A leucine on a helix of the target, a response regulatory domain-containing protein from Pseudodesulfovibrio, offers its greasy side chain to a 74-residue minibinder. Every structure and outcome here is computed, and none has been checked by experiment.

Target: MNVVNCSILIVDDSEDFLNLLLTYLDDTGCTVAVARDGEDAVDLCERKRFDLIIMDIIMPLMDGVDAIRAIRRMEAQTRRSPTPILAISGEGSLQTGVDSMDAGATRMLVKPITGQDLQSTVMEMMGKTTR

Starting binder: RSFRERALEHMVRVSLEEVERIISENLGNGLSFEPFRDSEGRVISVAIEADRGDERILILANGNKAKLAVLPKR

In silico complex, binder last:
């Protein structure tokens, strides 16, 4: 089942993981934009509303968490509703989860993830219920 | 009743050390984190879920306390 007229921003500087995400999302039919870092992500979000942001965060690389904070600050400053943000982390720990939630992520998944898990999470977060 | 509803009825207190052990044991089992909110929408903890095929796990944890439910899938 495709999600019609949806737009997704992927924030990721890893070509291999980016390609994997694009493969998993191909069935959704959503338009996908890519940002290579947090500054690019904020610039794109200022120019266009996305239905979902997928943030690839890599601990201990804190750029992803900082990018989430920057997007939330931009949304608050411009009086926008929070865009759903799905964080994806290569490191699973309670602290990583807490830091991501404190930064404003809507949900975090920990690698490895299956295409099915990603698709169902994306559908749920964009307001499509599969239940 | 949903898994979340059933799990909330069966939560038992666990240590934060146990939470970290459960997280490490469930990498690859759909491990996910989201905010857990009270009836007023305030974030009061982090909800952590995993699915091991025959069981589903819910953890509610904040900086001091954690609760755990492990339930068989129906």
């Amino acid at each position: 089942m495709n999600v019609v007229n949806c737009s997704i921003l992927i924030v990721d500087d890893s070509e291999d993981f980016l390609n994997l995400l694009l493969t998993y999302l191909d069935d959704t039919g959503c338009t996908v934009a890519v940002a290579r870092d947090g500054e690019d992500a904020v610039d794109l979000c200022e120019r266009k509303r996305f239905d979902l942001i997928i943030m690839d965060i890599i601990m201990p690389l804190m750029d992803g968490v900082d990018a989430i904070r920057a997007i939330r600050r931009m949304e608050a400053q411009t009086r926008r509703s929070p865009t759903p943000i799905l964080a994806i982390s290569g490191e699973g720990s309670l602290q990583t989860g807490v830091d991501s939630m404190d930064a404003g992520a809507t949900r975090m998944l920990v690698k490895p993830i299956t295409g099915q898990d990603l698709q169902s999470t994306v559908m749920e977060m964009m307001g499509k219920t599969t239940r | 009743r949903s898994f979340r509803e059933r799990a909330l009825e069966h939560m038992v207190r666990v240590s934060l050390e146990e939470v970290e052990r459960i997280i490490s044991e469930n990498l690859g089992n759909g491990l996910s984190f989201e905010p857990f909110r009270d009836s007023e929408g305030r974030v009061i903890s982090v909800a952590i879920e995993a699915d091991r095929g025959d069981e589903r796990i819910l953890i509610l944890a904040n900086g001091n306390k954690a609760k755990l439910a492990v339930l068989p899938k129906r």

Each round mutates the best design so far, called the reference, and is judged against it.

## Round 1: Leu27Asp

What does Leu27Asp do in a binder loop?

Result: It is predicted to weaken binding sharply. Leu27 only grazes target Val110, yet with aspartate no reliable complex emerges. So light a contact hardly explains the loss, though negative charge may be unwelcome here.

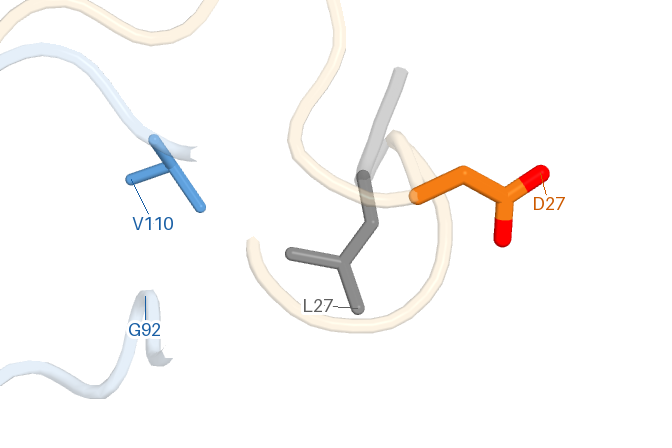
Leu27Asp near target Gly92 and Val110, with the old side chain gray, the new one orange and target residues blue. These views use one predicted model apiece and draw its polar contacts as dashes; a bond that most other predictions lack is treated as absent in the text.

## Round 2: Gly63Arg

How does Gly63Arg fare in another loop?

Result: Predicted binding strengthens. Glycine made no lasting contact, whereas arginine lies against target Val98 and forms salt bridges with Asp99 and Asp102. Its long stem and positive tip seem well matched to this greasy and acidic patch. Arg63 joins the reference.

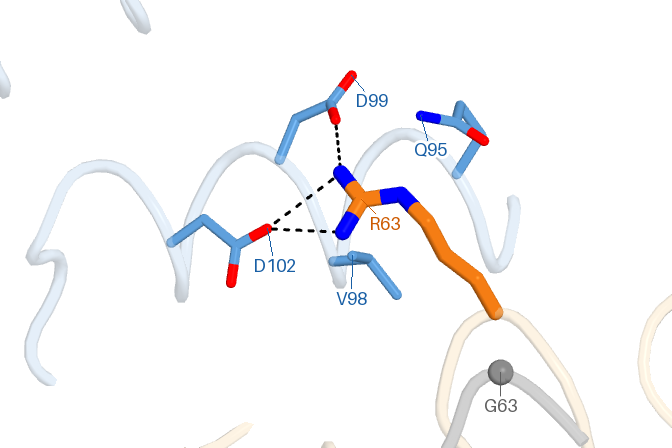
Gly63Arg with target Val98, Asp99 and Asp102.

## Round 3: Ile23Glu

What follows from Ile23Glu in the binder's second helix?

Result: Binding is predicted to weaken greatly. Isoleucine rested against target Gly92, Ser93 and Leu94, and the variant finds no dependable placement. A charge probably sits poorly in this snug spot.

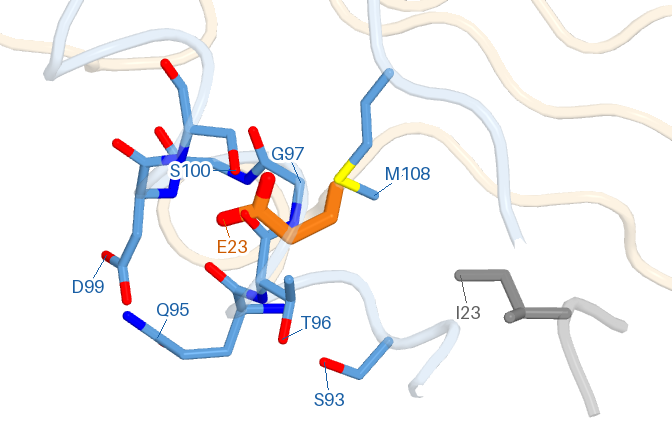
Ile23Glu, overlaid on the earlier pose, with target Ser93, Gly97 and Met108.

## Round 4: Glu20Leu

One turn away, how does Glu20Leu behave?

Result: The prediction is much weaker binding. Glu20 both touches target Leu94 and hydrogen-bonds to its backbone. A leucine side chain cannot make that bond, which may be why the docking becomes uncertain.

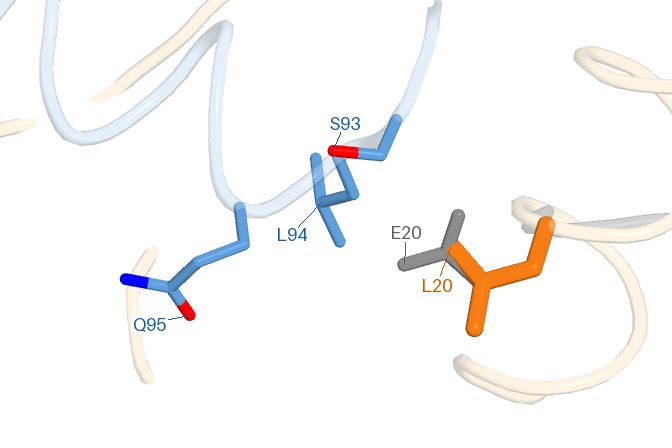
Glu20Leu, overlaid on the earlier pose, with target Ser93, Leu94 and Gln95.

## Round 5: Glu20Met

And Glu20Met, with its flexible chain?

Result: It too is predicted to weaken binding severely, leaving no convincing complex. Methionine has similar reach but lacks glutamate's oxygens, so length alone appears insufficient.

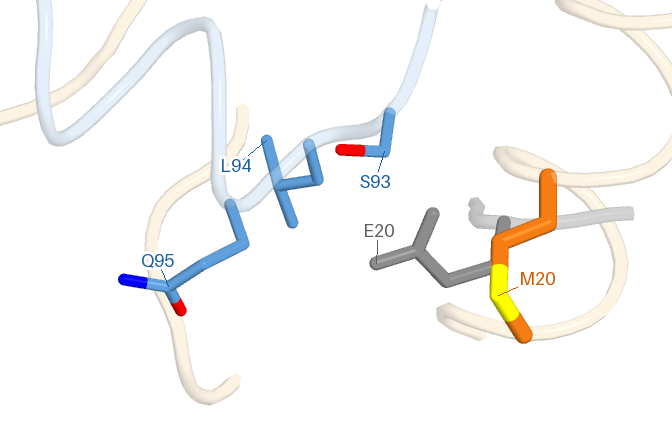
Glu20Met beside target Ser93, Leu94 and Gln95.

## Round 6: Glu20Tyr

What about an aromatic ring, with Glu20Tyr?

Result: Predicted binding weakens heavily. Tyrosine touches target Ser93 and Leu94, but the hydrogen bond disappears. Binder Ile23 also loses those two residues, and Leu31 stops packing against target Val110, suggesting that the ring disturbs the wider fit.

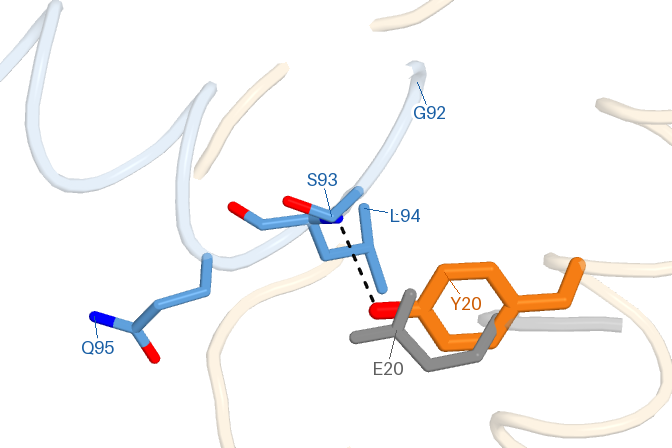
Glu20Tyr with target Gly92, Ser93 and Leu94.

## Round 7: Leu31Phe/Arg63Leu

What comes of two loop mutations, Leu31Phe/Arg63Leu?

Result: Together they are predicted to weaken binding. Leu31 had side-chain contact and a backbone hydrogen bond with target Val110, while phenylalanine merely brushes that strand. Leu63 touches target Gln95 and Val98 but forfeits both salt bridges. Either loss could be responsible.

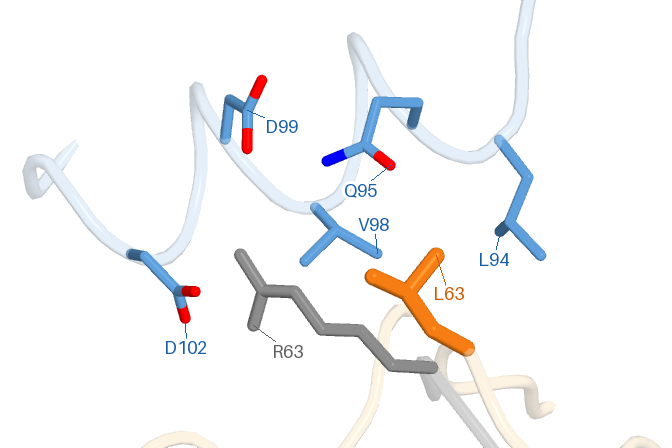
Arg63Leu with target Gln95, Val98, Asp99 and Asp102.

## Round 8: Phe33Leu

How does Phe33Leu affect the binder's first strand?

Result: A large weakening of binding is predicted. The ring spanned target Ser93, Gly97, Met108 and Val110. Leucine keeps the backbone hydrogen bond to Met108 but touches only that residue, and seems too small to bridge the target's helix and strand.

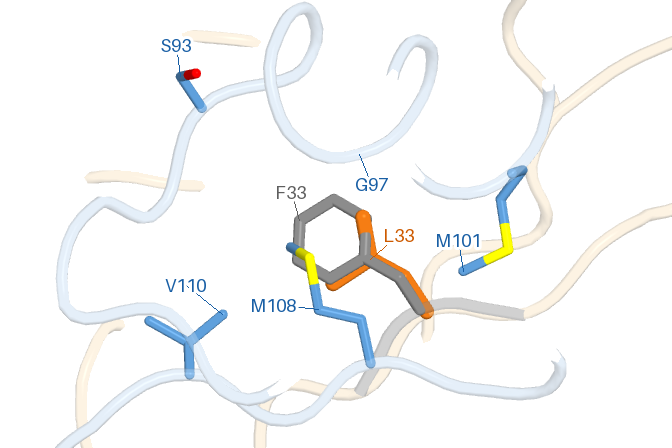
Phe33Leu among target Ser93, Gly97, Met108 and Val110.

## Round 9: Arg13Pro/Leu27Lys

What does Arg13Pro/Leu27Lys bring to the binder's loops?

Result: The pair is predicted to strengthen binding, and both are carried forward. Position 13 has no stable target contact before or after. Where Leu27 skimmed the surface, lysine leans on target Val110 and hydrogen-bonds to the Glu91 backbone. Binder Ser32 gains a hydrogen bond to target Arg107, although Ile23 loses Gly92 and Ser93. Lysine is the likelier contributor, but is not tested alone.

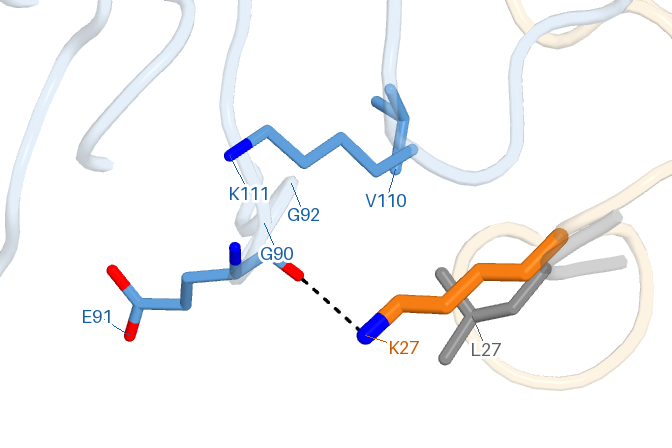
Leu27Lys with target Gly90, Glu91 and Val110.

## Round 10: Glu20Gln/Leu31Pro/Asn62Asp/Arg63Pro

Where does Glu20Gln/Leu31Pro/Asn62Asp/Arg63Pro lead?

Result: It is predicted to weaken binding drastically. Gln20 preserves the hydrogen bond to target Leu94, Pro31 still meets Val110, and position 62 remains marginal. Pro63 keeps Val98 but has no salt bridges, and binder Ser32 loses its bond to target Arg107. Prolines may also strain the loops, so no single mutation can be blamed.

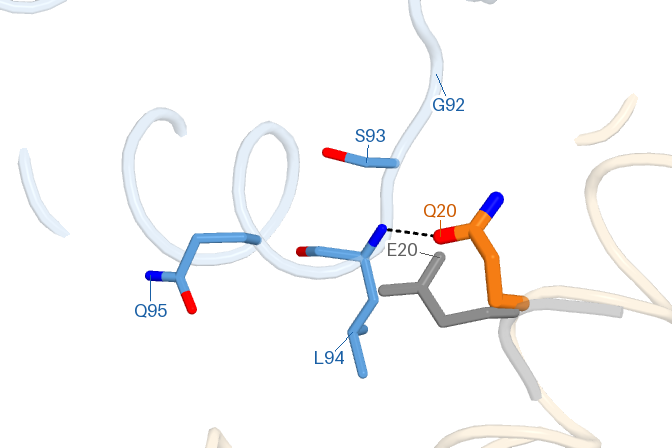
Glu20Gln beside target Ser93 and Leu94.

## Round 11: Ile44Arg/Val46Arg

How does the second strand respond to Ile44Arg/Val46Arg?

Result: Modelled binding becomes far weaker, with no trustworthy docking. Ile44 had no regular target contact, but Val46 nestled against target Val98 and Met101. Bulk and charge could spoil that hydrophobic fit or unsettle the binder's own sheet.

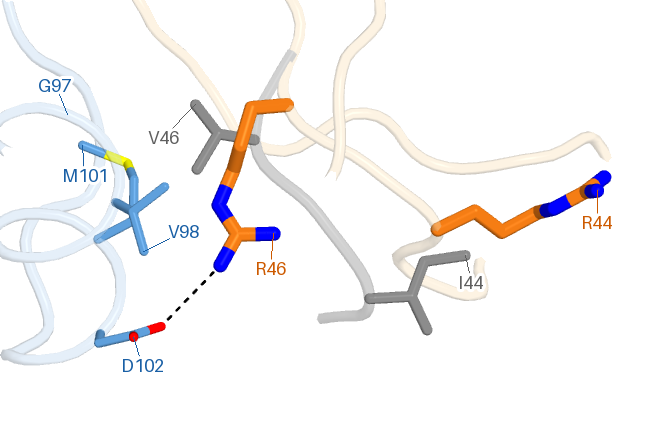
Ile44Arg/Val46Arg with target Val98, Met101 and Asp102.

## Round 12: Val19Lys/Lys27Tyr

What happens with Val19Lys/Lys27Tyr, in the second helix and the following loop?

Result: The combination is predicted to weaken binding substantially. Tyr27 keeps target Val110 and hydrogen-bonds to the backbone of Gly92 instead of Glu91. Lys19 scarcely reaches target Leu94, which valine touched, and binder Glu20 and Ile23 lose it altogether. New contacts from binder Phe33 and Val46 apparently cannot make up for the loosened helix.

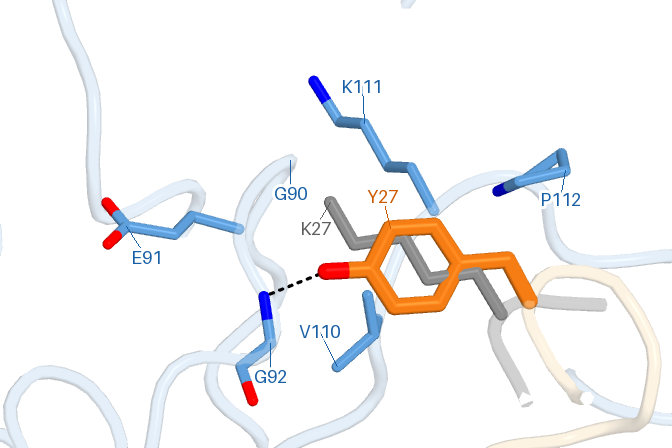
Lys27Tyr with target Glu91, Gly92 and Val110.

## Round 13: Ile23Phe/Ser32Lys

What is the effect of Ile23Phe/Ser32Lys?

Result: Much weaker binding is expected, and the model settles on no clear arrangement. Ile23 touched target Leu94, and Ser32 hydrogen-bonded to target Arg107. The ring might crowd the former, or lysine might repel the latter.

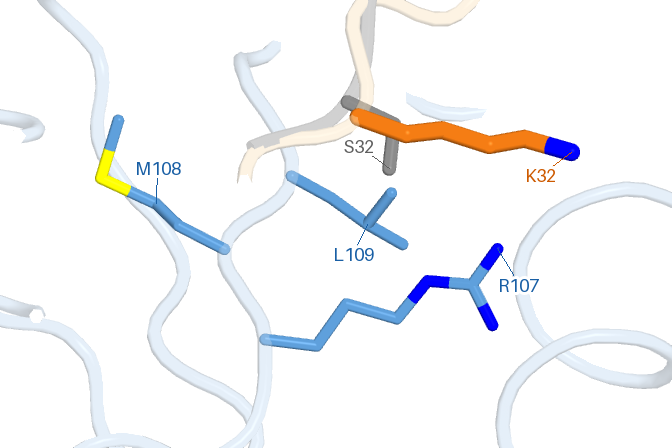
Ser32Lys near target Arg107, Met108 and Leu109.

## Round 14: Ala61Val

What does Ala61Val do on the third strand?

Result: Predicted binding is essentially unchanged, and the reference stays. Valine makes less contact with target Leu94 than alanine did. Binder Arg37 gains hydrogen bonds to the backbones of target Met101 and Ala105, while Val46 and Arg63 lose target Val98. Such gains and losses may cancel.

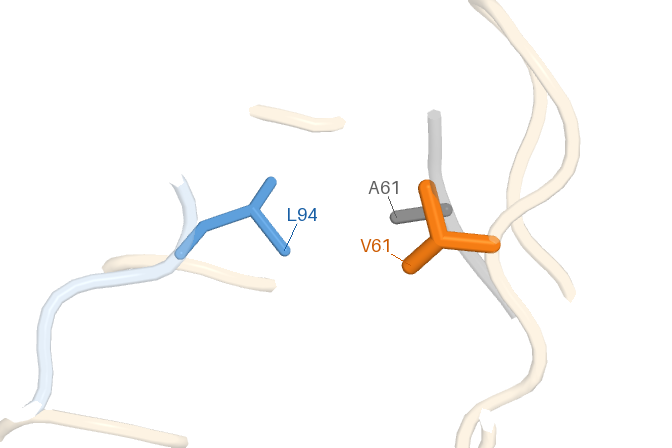
Ala61Val beside target Leu94.

## Round 15: Leu31Met/Phe33Leu

How does Leu31Met/Phe33Leu turn out?

Result: It is predicted to weaken binding greatly. Met31 keeps contact with target Val110 and adds a backbone hydrogen bond to it, but Leu33 gives up Gly97 and Val110. Round 8 suggests that the missing ring is explanation enough.

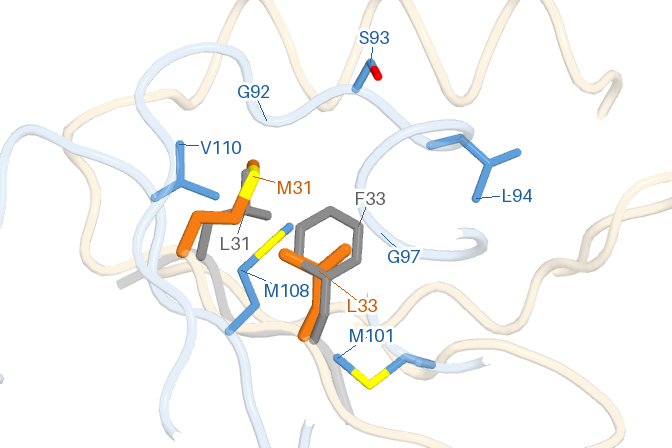
Leu31Met/Phe33Leu with target Gly97, Met108 and Val110.

## Round 16: Leu16Ala/Leu31Ala/Ser32Glu/Glu34Asp

What follows from Leu16Ala/Leu31Ala/Ser32Glu/Glu34Asp?

Result: Predicted binding weakens steeply, and no credible complex remains. Leu16 grazed target Leu94, Leu31 covered Val110, and Ser32 and Glu34 met Arg107. Trimming two leucines may cost packing that an extra acid near Arg107 cannot repay, though the effects cannot be separated.

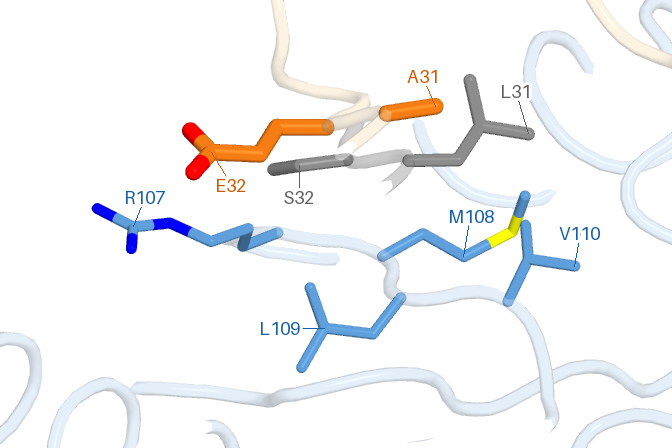
Leu31Ala and Ser32Glu along target Arg107 to Val110.

## Round 17: Pro13Glu/Phe36Ile/Ser45Gly/Lys65Arg

How does Pro13Glu/Phe36Ile/Ser45Gly/Lys65Arg, spread over loops and strands, compare?

Result: The set is predicted to strengthen binding, and all four enter the reference. None of these positions holds a steady target contact before or after, so the contacts leave the gain unexplained.

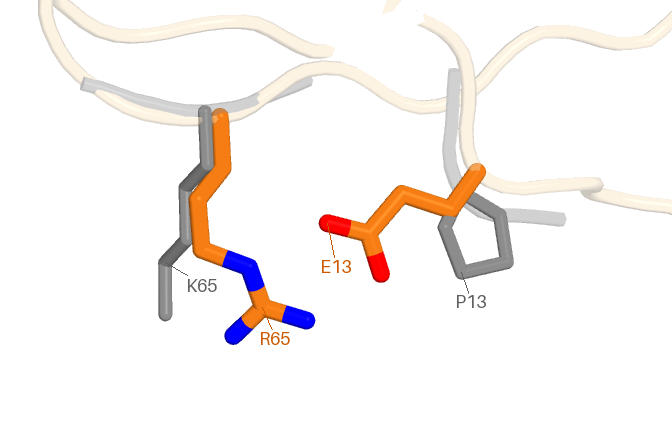
Pro13Glu and Lys65Arg, with no target residue near enough to draw.

## Round 18: Ser24Ala

What does Ser24Ala do in the second helix?

Result: It makes no appreciable difference to predicted binding, and Ser24 stays. Neither side chain consistently reaches the target.

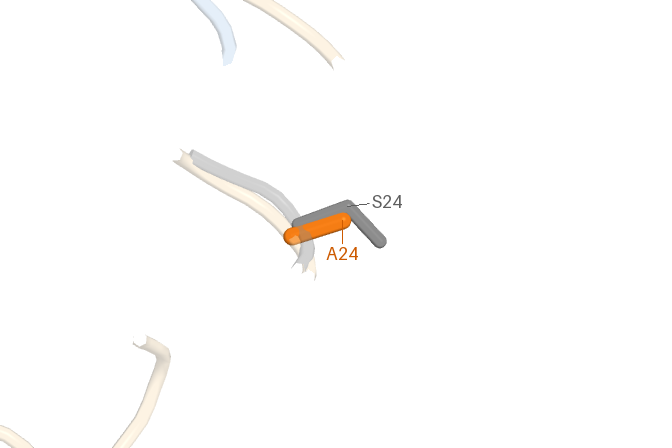
Ser24Ala, with no target residue close enough to show.

## What the target favors

The best design comes from round 17 and differs from the start by Arg13Glu/Leu27Lys/Phe36Ile/Ser45Gly/Gly63Arg/Lys65Arg. Its interface is modelled with confidence, and its predicted binding is far stronger.

Final binder: RSFRERALEHMVEVSLEEVERIISENKGNGLSFEPIRDSEGRVIGVAIEADRGDERILILANRNRAKLAVLPKR

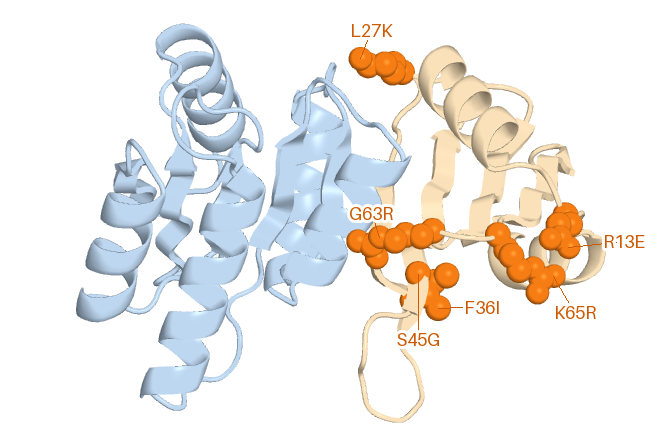
The final complex, target pale blue and binder pale orange, with side chains that differ from the start as orange spheres.

The predictions favor surrounding target Leu94 with compact hydrophobic residues (binder Val19, Ile23 and Ala61), while binder Glu20 hydrogen-bonds to its backbone. Binder Leu31 and Phe33 pair by backbone hydrogen bonds with target Val110 and Met108, and the aromatic ring reaches across to Gly97. Binder Pro35, Val43 and Val46 supply nonpolar cover for target Met101, with Val46 also meeting Val98.

Around this core, the predictions favor long, charged side chains. Binder Arg63 pairs with target Asp99 and Asp102, Glu34 pairs with target Arg107, and Lys27 reaches the target backbone, at Gly90 in the final model.

On the binder, the predictions argue against hydrophobic replacements for Glu20, an acid at position 23 or 27, and shrinking Phe33 to leucine. Less certainly, since these changes come only in combinations, they also disfavor putting charge at position 19 or 46 and giving up the salt bridges of Arg63.